# Designing a minibinder against ribosomal protein L25

The target is the 50S ribosomal protein L25 of *Buchnera aphidicola*, a component of the large ribosomal subunit.

Target sequence: MITLNAIQRYNCGTGYSRRLRKIYHQLPGIIYGVNLIKKPLLISLIHDKVFYLQEKNEFYSEDLLLIVNKNKFFVRVKEIQRHAFKLNILHIDFISIKI

The site spans a sheet bearing I30, Y32, L42, L90 and H91, a basic helix carrying R18, R21 and K22, and loops around R9, K39 and F85. The binder has 82 residues and approaches the site with two helices.

Starting binder sequence: SSEEEEEELKKELVALLVEIFIDAEEYVKGNPSINPKVVYQEYRKNFKKIASRIVRELRNLGYNKLADEIQEAGEEVLKEYQ

In silico complex, binder last:
């Protein structure tokens, strides 16, 4: 099972998201909840790990394990938002899986 | 606390939408050999795709008021970058 580490974000807004991407090489994301978490969870991941994984078929076709500040979430990739002219990922969405 | 959580999510989603055009502006400045109209045209298409999917997902999750607010904010951002 593909496993990704993430950090929960508490700051948001244009300035923070840009610094996240530019200075810390992080990828902002959201986990949308189904029954386990009714509210979306704001996270950040290491951009280059997701950038490598996006080429793999199993990244989209299989359940993933996200470890967010030591908490485990079973998720599927919902959407990847990309820049129009850059290969870099702008934002990633996951959906939590009900067990 | 539900209103606070929706406001936090709204800020994140509006920031995501605004960042699309800030990135377009940076791309234009960094690539002077490319026609700016072509760059903004592609970023507007990307923006509309992202905005419509966000709105759709919010409605699917039951956040109808927030979906309306994001849709309105997206339309305002598009006017700024015509």

All structures and effects described here come from computational prediction, not from measurement. Each design mutates the incumbent, the best binder so far, and is compared with it.

## Design 1: E12Q + I22E

With E12Q + I22E, both in helix 1, the modelled interaction gets stronger. Q12 only grazes the target, giving up the glutamate's salt bridge to target R9 and hydrogen bond to H91. E22, however, forms a salt bridge with target R18, which isoleucine hardly reached. The pose also shifts, bringing binder L13 and L16 against target L42. The charge pair and the new seating may both contribute, and both mutations are carried forward.

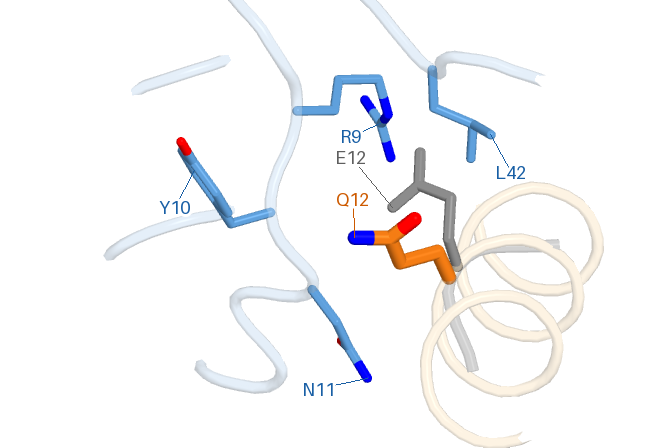
E12Q near target R9, Y10, N11 and L42, with the old binder laid onto the new pose and, as in all close-ups, the old side chain gray, the new one orange and target residues blue. These views use one predicted model apiece and draw its polar contacts as dashes; the discussion ignores those that don't recur across predictions.

## Design 2: L16M

L16M, in helix 1, is predicted to be harmless but brings no advantage. Leucine rests against target I30, L42 and H91; methionine keeps the first two and trades H91 for R9 and P28. This patch seems to accept either nonpolar side chain. The incumbent keeps L16.

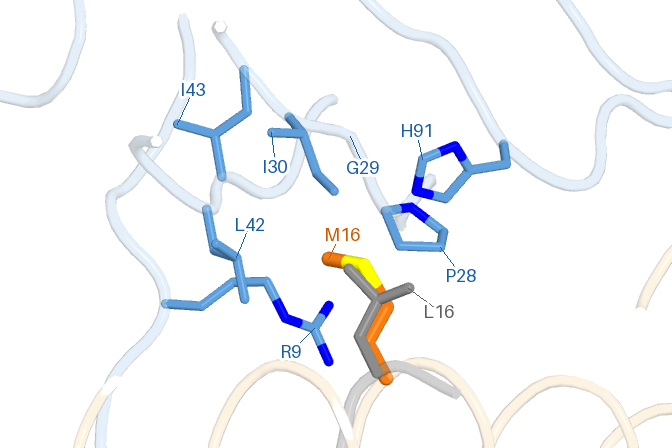
L16M among target R9, P28, I30, L42 and H91.

## Design 3: V38N + E57L

For V38N + E57L, in helix 2, the predicted effect is strongly negative. In the incumbent, V38 lies against target F85 and E57 against target Y32. The mutant cannot be placed reliably, so its contacts offer no explanation. A polar amide may be a poor partner for the F85 ring, but either mutation could be responsible. Neither is kept.

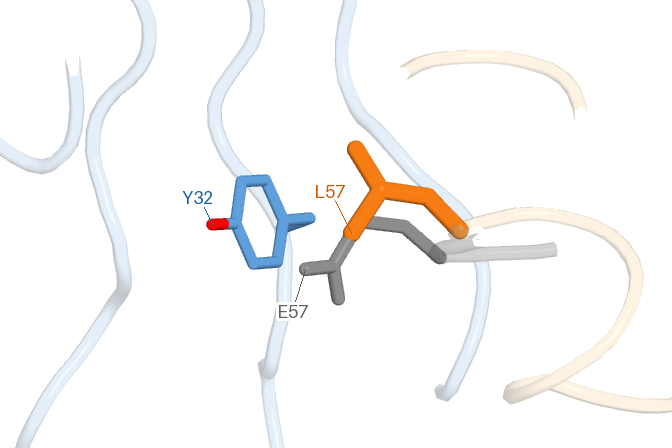
E57L with target Y32.

## Design 4: K49R + I50R

K49R + I50R is predicted to be very harmful, and the pair is discarded. In helix 2, K49 has no lasting target contact, whereas I50 sits against target Q81 and H91. The new position of the binder is uncertain. Putting a long, charged arginine in place of the packed isoleucine is a plausible cause, though K49R is not tested separately.

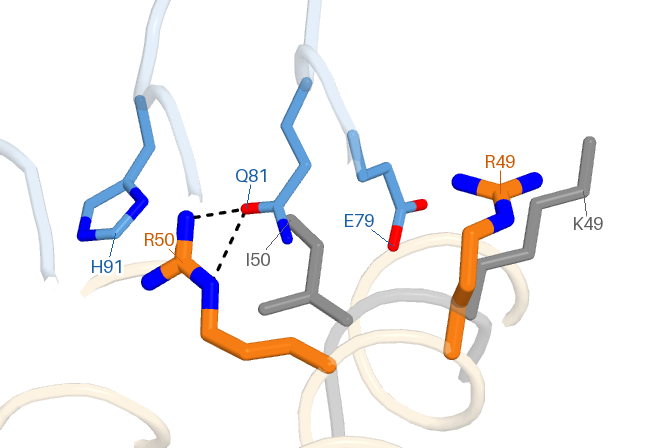
K49R and I50R with target E79, Q81 and H91.

## Design 5: L16I + Y27W

The modelled interaction gets weaker with L16I + Y27W, in helix 1. The incumbent's L16 meets target I30, L42 and H91, and its Y27 meets target H83, F85 and K86. Isoleucine branches closer to the backbone and tryptophan is bulkier, so either could spoil a fit, but no dependable pose emerges to show which. The incumbent stands.

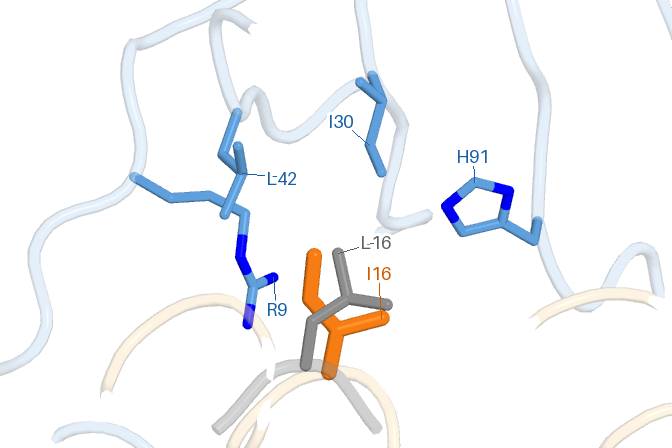
L16I with target R9, I30, L42 and H91.

## Design 6: I20H + E42S + N46V

I20H + E42S + N46V makes the modelled interaction much stronger. In helix 2, the short S42 hydrogen-bonds to the backbone of target A84 while keeping the glutamate's contact with F85. V46 lies against target Q81 and L90, where asparagine reached only L90. In helix 1, H20 just brushes L90, while isoleucine had no steady partner.

A backbone hydrogen bond beside added nonpolar packing could explain the gain, although the three contributions cannot be separated. All three enter the incumbent.

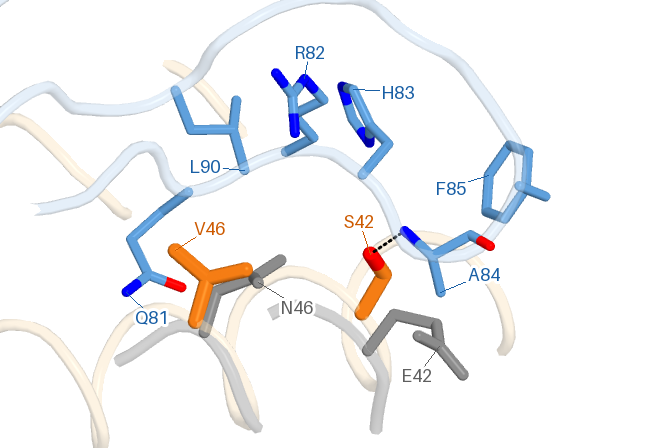
N46V and E42S along target Q81, R82, H83, A84, F85 and L90.

## Design 7: A15G

A15G, in helix 1, is predicted to be helpful and is retained. Alanine touches target C12, whereas glycine makes no steady contact; elsewhere, binder Y43 regains a hydrogen bond to target H83 that it lost in design 6. The local contacts do not explain the gain. Glycine usually destabilizes a helix, but removing the methyl group may let this one settle more comfortably beside the target's loop.

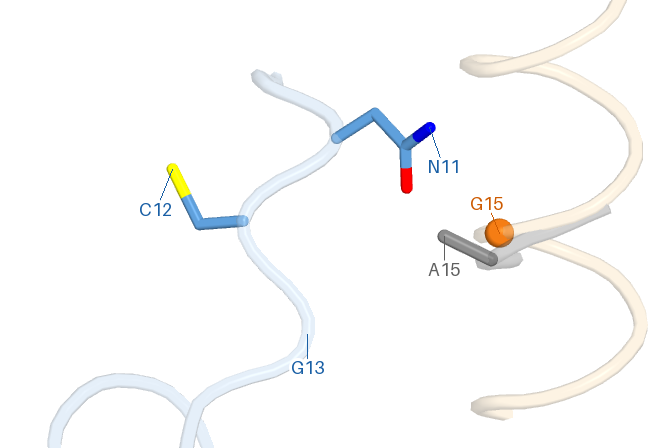
A15G beside target N11, C12 and G13.

## Design 8: V46Q

V46Q alone makes the modelled interaction much weaker. Glutamine meets the same target residues as valine, Q81 and L90, while on helix 2 binder I50 replaces K49 as a partner of Q81. Similar contacts can therefore conceal a large difference. A compact nonpolar group probably suits the surface of L90 better than an amide, which agrees with the replacement of asparagine in design 6. V46 stays.

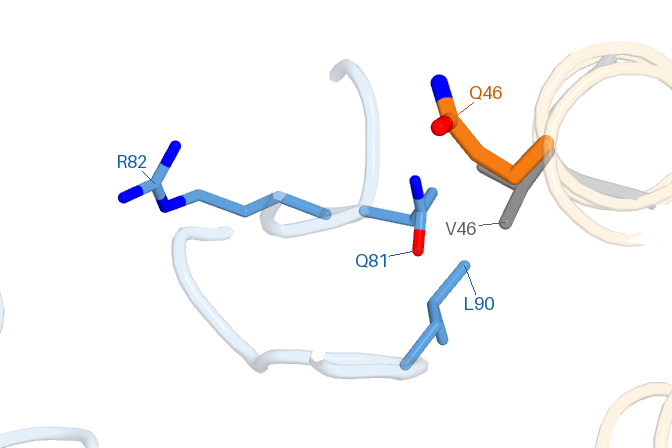
V46Q with target Q81, R82 and L90.

## Design 9: R53D + E57M

The predicted effect of R53D + E57M, in helix 2, is sharply negative. R53 forms salt bridges with target E79 and D93 and lies along Y32 and K78, despite sharing the lysine's charge. Aspartate instead puts a negative charge near both acids, so repulsion is the likely problem. M57 keeps the glutamate's contact with target Y32 and adds K78, but its own effect is unknown. Both are dropped.

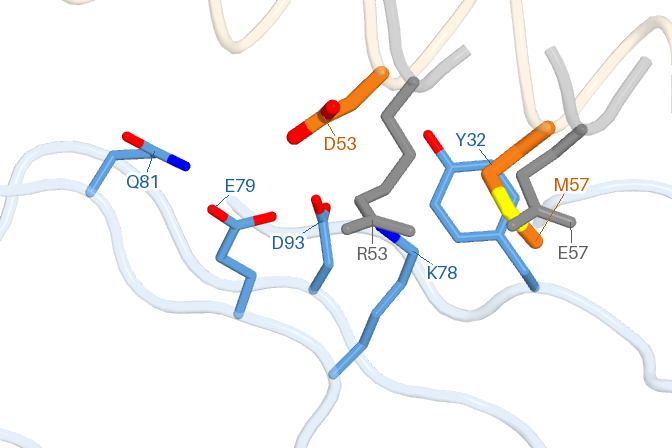
R53D and E57M with target Y32, K78, E79, Q81 and D93.

## Design 10: E26L + E57R

With E26L + E57R, the modelled interaction gets far weaker, and the incumbent remains. In helix 1, leucine forfeits the E26 salt bridge to target K22 and only skims R18. In helix 2, R57 still touches target Y32, but binder R53 loses that ring, and binder S42 loses its hydrogen bond to target A84. The cost may come from the missing charge pair, the disturbed helix 2, or both.

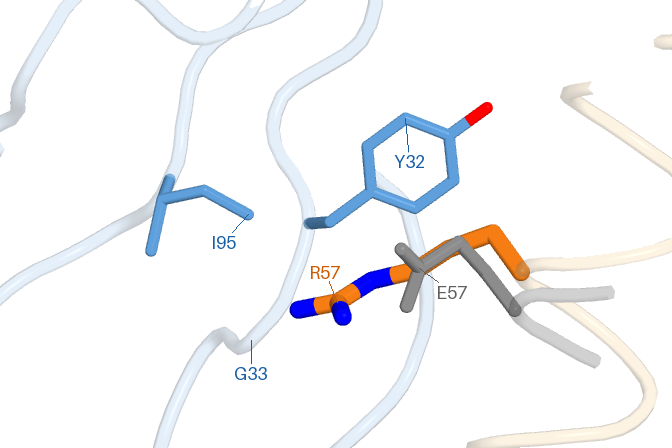
E57R with target Y32, G33 and I95.

## Design 11: Q12E + V38L

Q12E + V38L is predicted to be harmful and is not adopted. In helix 1, E12 turns a glancing contact into hydrogen bonds with the backbone of target N11 and C12. In helix 2, L38 touches target F85 as valine did, but binder Y27 and S42 both lose that ring. The larger leucine may displace F85 from its other partners, though the pair leaves this unproven.

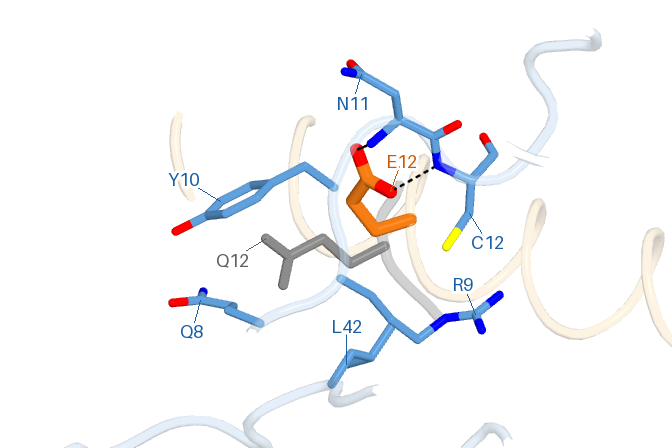
Q12E with target R9, Y10, N11, C12 and L42.

## Design 12: I50T + R53L

For I50T + R53L, in helix 2, the predicted effect is heavily negative. T50 preserves the isoleucine's contact with target H91. L53 touches only target E79, losing both salt bridges and the contacts with Y32 and K78. Since leucine brings no repulsive charge, the arginine's own interactions may matter, although the more polar threonine could share the blame. The incumbent is unchanged.

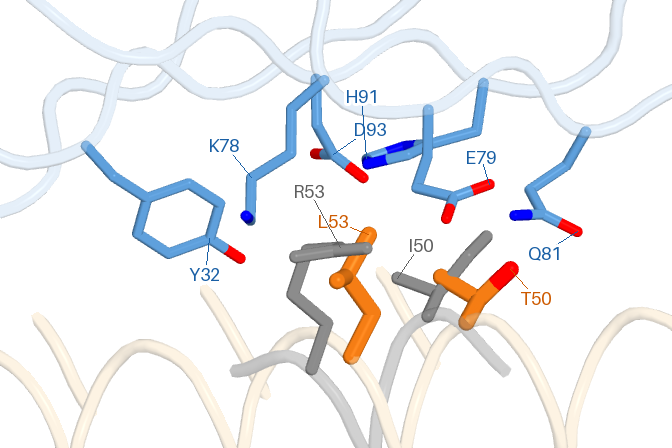
R53L and I50T with target Y32, K78, E79, Q81, H91 and D93.

## Design 13: V38A

V38A leaves the modelled interaction essentially unchanged. Alanine still reaches target F85 from helix 2, suggesting that a small nonpolar group is enough here. With no predicted gain, the incumbent keeps valine.

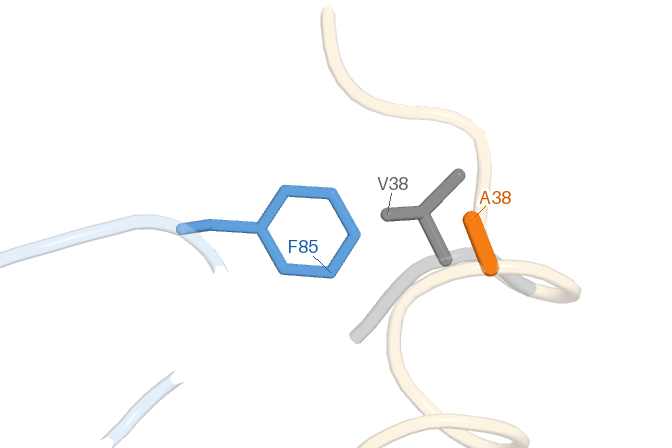
V38A beside target F85.

## Design 14: E5L + Q12D + E19H

E5L + Q12D + E19H, all in helix 1, is predicted to be very harmful. L5 makes fuller contact with target K39 than glutamate did, and D12 gains a hydrogen bond to the backbone of target N11. H19, however, offers only a hydrogen bond to target R9, where E19 formed salt bridges with both R9 and R21. A mostly neutral histidine is probably a poor substitute between two arginines, though its effect is not isolated. None of the three is kept.

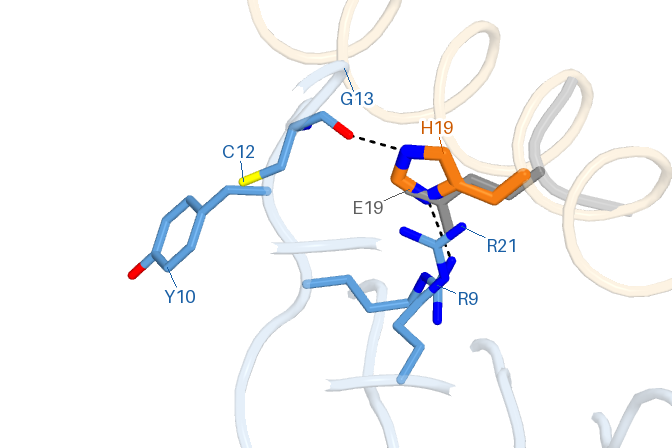
E19H with target R9, Y10, C12, G13 and R21.

## Design 15: Q12V + V39I

The modelled interaction gets much weaker with Q12V + V39I, so the incumbent holds. In helix 2, I39 touches target F85 just as valine did. In helix 1, V12 presses against target C12 and L42, more closely engaged than glutamine, while binder L16 loses target I30 and L42. The new contacts may come at the expense of that hydrophobic packing, but V39I cannot be excluded as a cause.

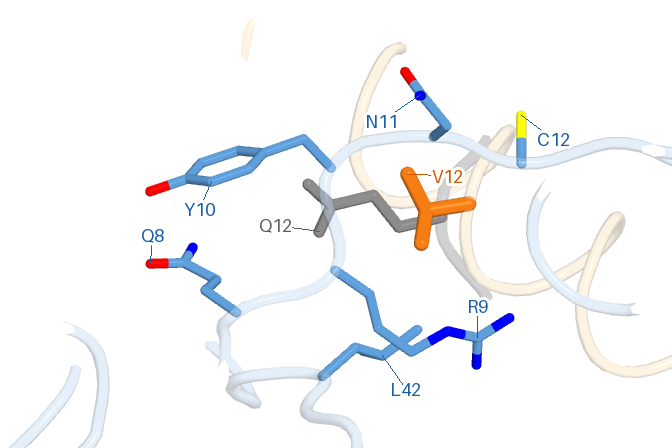
Q12V with target R9, Y10, N11, C12 and L42.

## Design 16: E26D + L61I

E26D + L61I has a positive predicted effect, and both mutations join the incumbent. In helix 1, the shorter acid moves its salt bridge from target K22 to R18. In helix 2, I61 settles against target K38, which leucine only grazed. Binder Q12 also gains hydrogen bonds to the backbone of the target loop around Y10 and N11. These conservative changes may refine the seating of both helices, with neither taking sole credit.

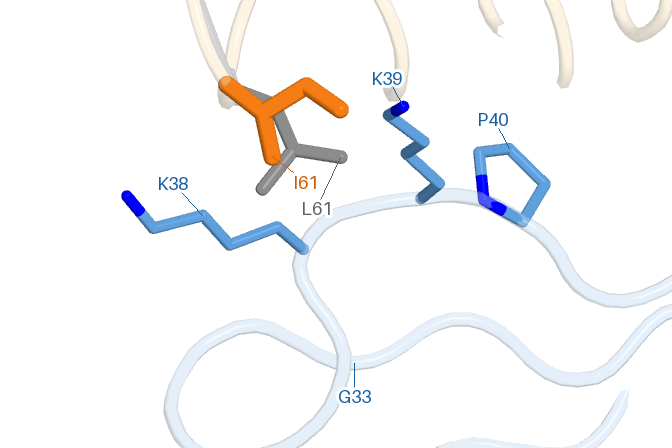
L61I with target G33, K38, K39 and P40.

## Design 17: L9V + G15A + R53Y

L9V + G15A + R53Y weakens the modelled interaction greatly and is set aside. In helix 1, V9 firms up light contacts with target K39 and P40, and A15 reaches target N11, but binder Q12 loses its hydrogen bonds to the Y10–C12 backbone. In helix 2, Y53 retains the arginine's target neighbours but cannot form salt bridges with E79 and D93. Both losses fit earlier designs: the methyl group at 15 may crowd the loop, and position 53 seems to need positive charge.

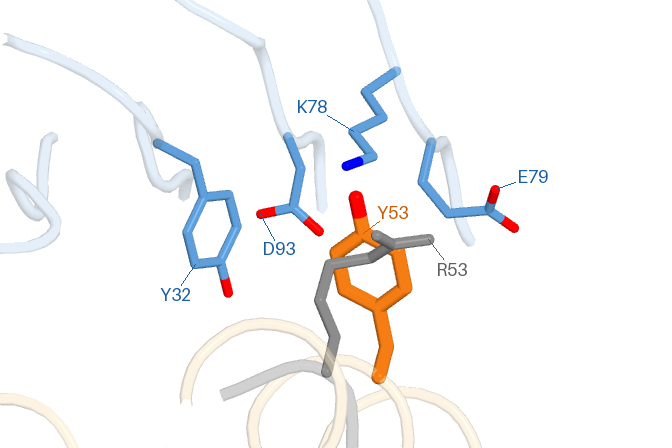
R53Y with target Y32, K78, E79 and D93.

## The resulting binder

Design 16 is the best overall, with a confidently modelled interface and a predicted interaction far stronger than the starting binder's. It carries E12Q, A15G, I20H, I22E, E26D, E42S, N46V and L61I.

Final binder sequence: SSEEEEEELKKQLVGLLVEHFEDAEDYVKGNPSINPKVVYQSYRKVFKKIASRIVRELRNIGYNKLADEIQEAGEEVLKEYQ

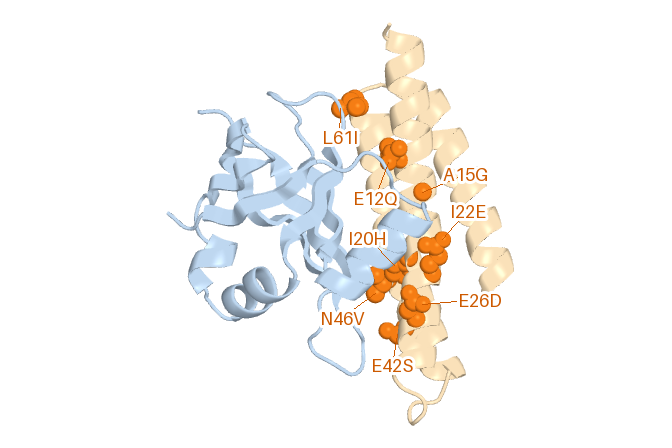
The final complex, with the target pale blue, the binder pale orange and side chains that differ from the start as orange spheres.

## What this target wants from a binder

On helix 1, the predictions favor acids facing the target's arginines: binder E19, E22, D23, E25 and D26 pair with R9, R18 or R21. Binder Q12 hydrogen-bonds to the target's Y10–C12 backbone, glycine is preferred to alanine at binder position 15, and leucine or methionine at 16 covers target I30 and L42.

On helix 2, they favor valine or alanine at 38 and serine at 42 beside target F85 and A84, a compact nonpolar V46 against target L90, I50 against target H91, and R53 bridging target E79 and D93.

The clearest thing to avoid is glutamine in place of V46. Designs that remove R53, replace I50 or E57, or neutralize E19 or the acid at 26 also fare poorly in the predictions, though always with other mutations present. Extra contacts alone are an unreliable guide, especially when they displace existing packing or charge pairs.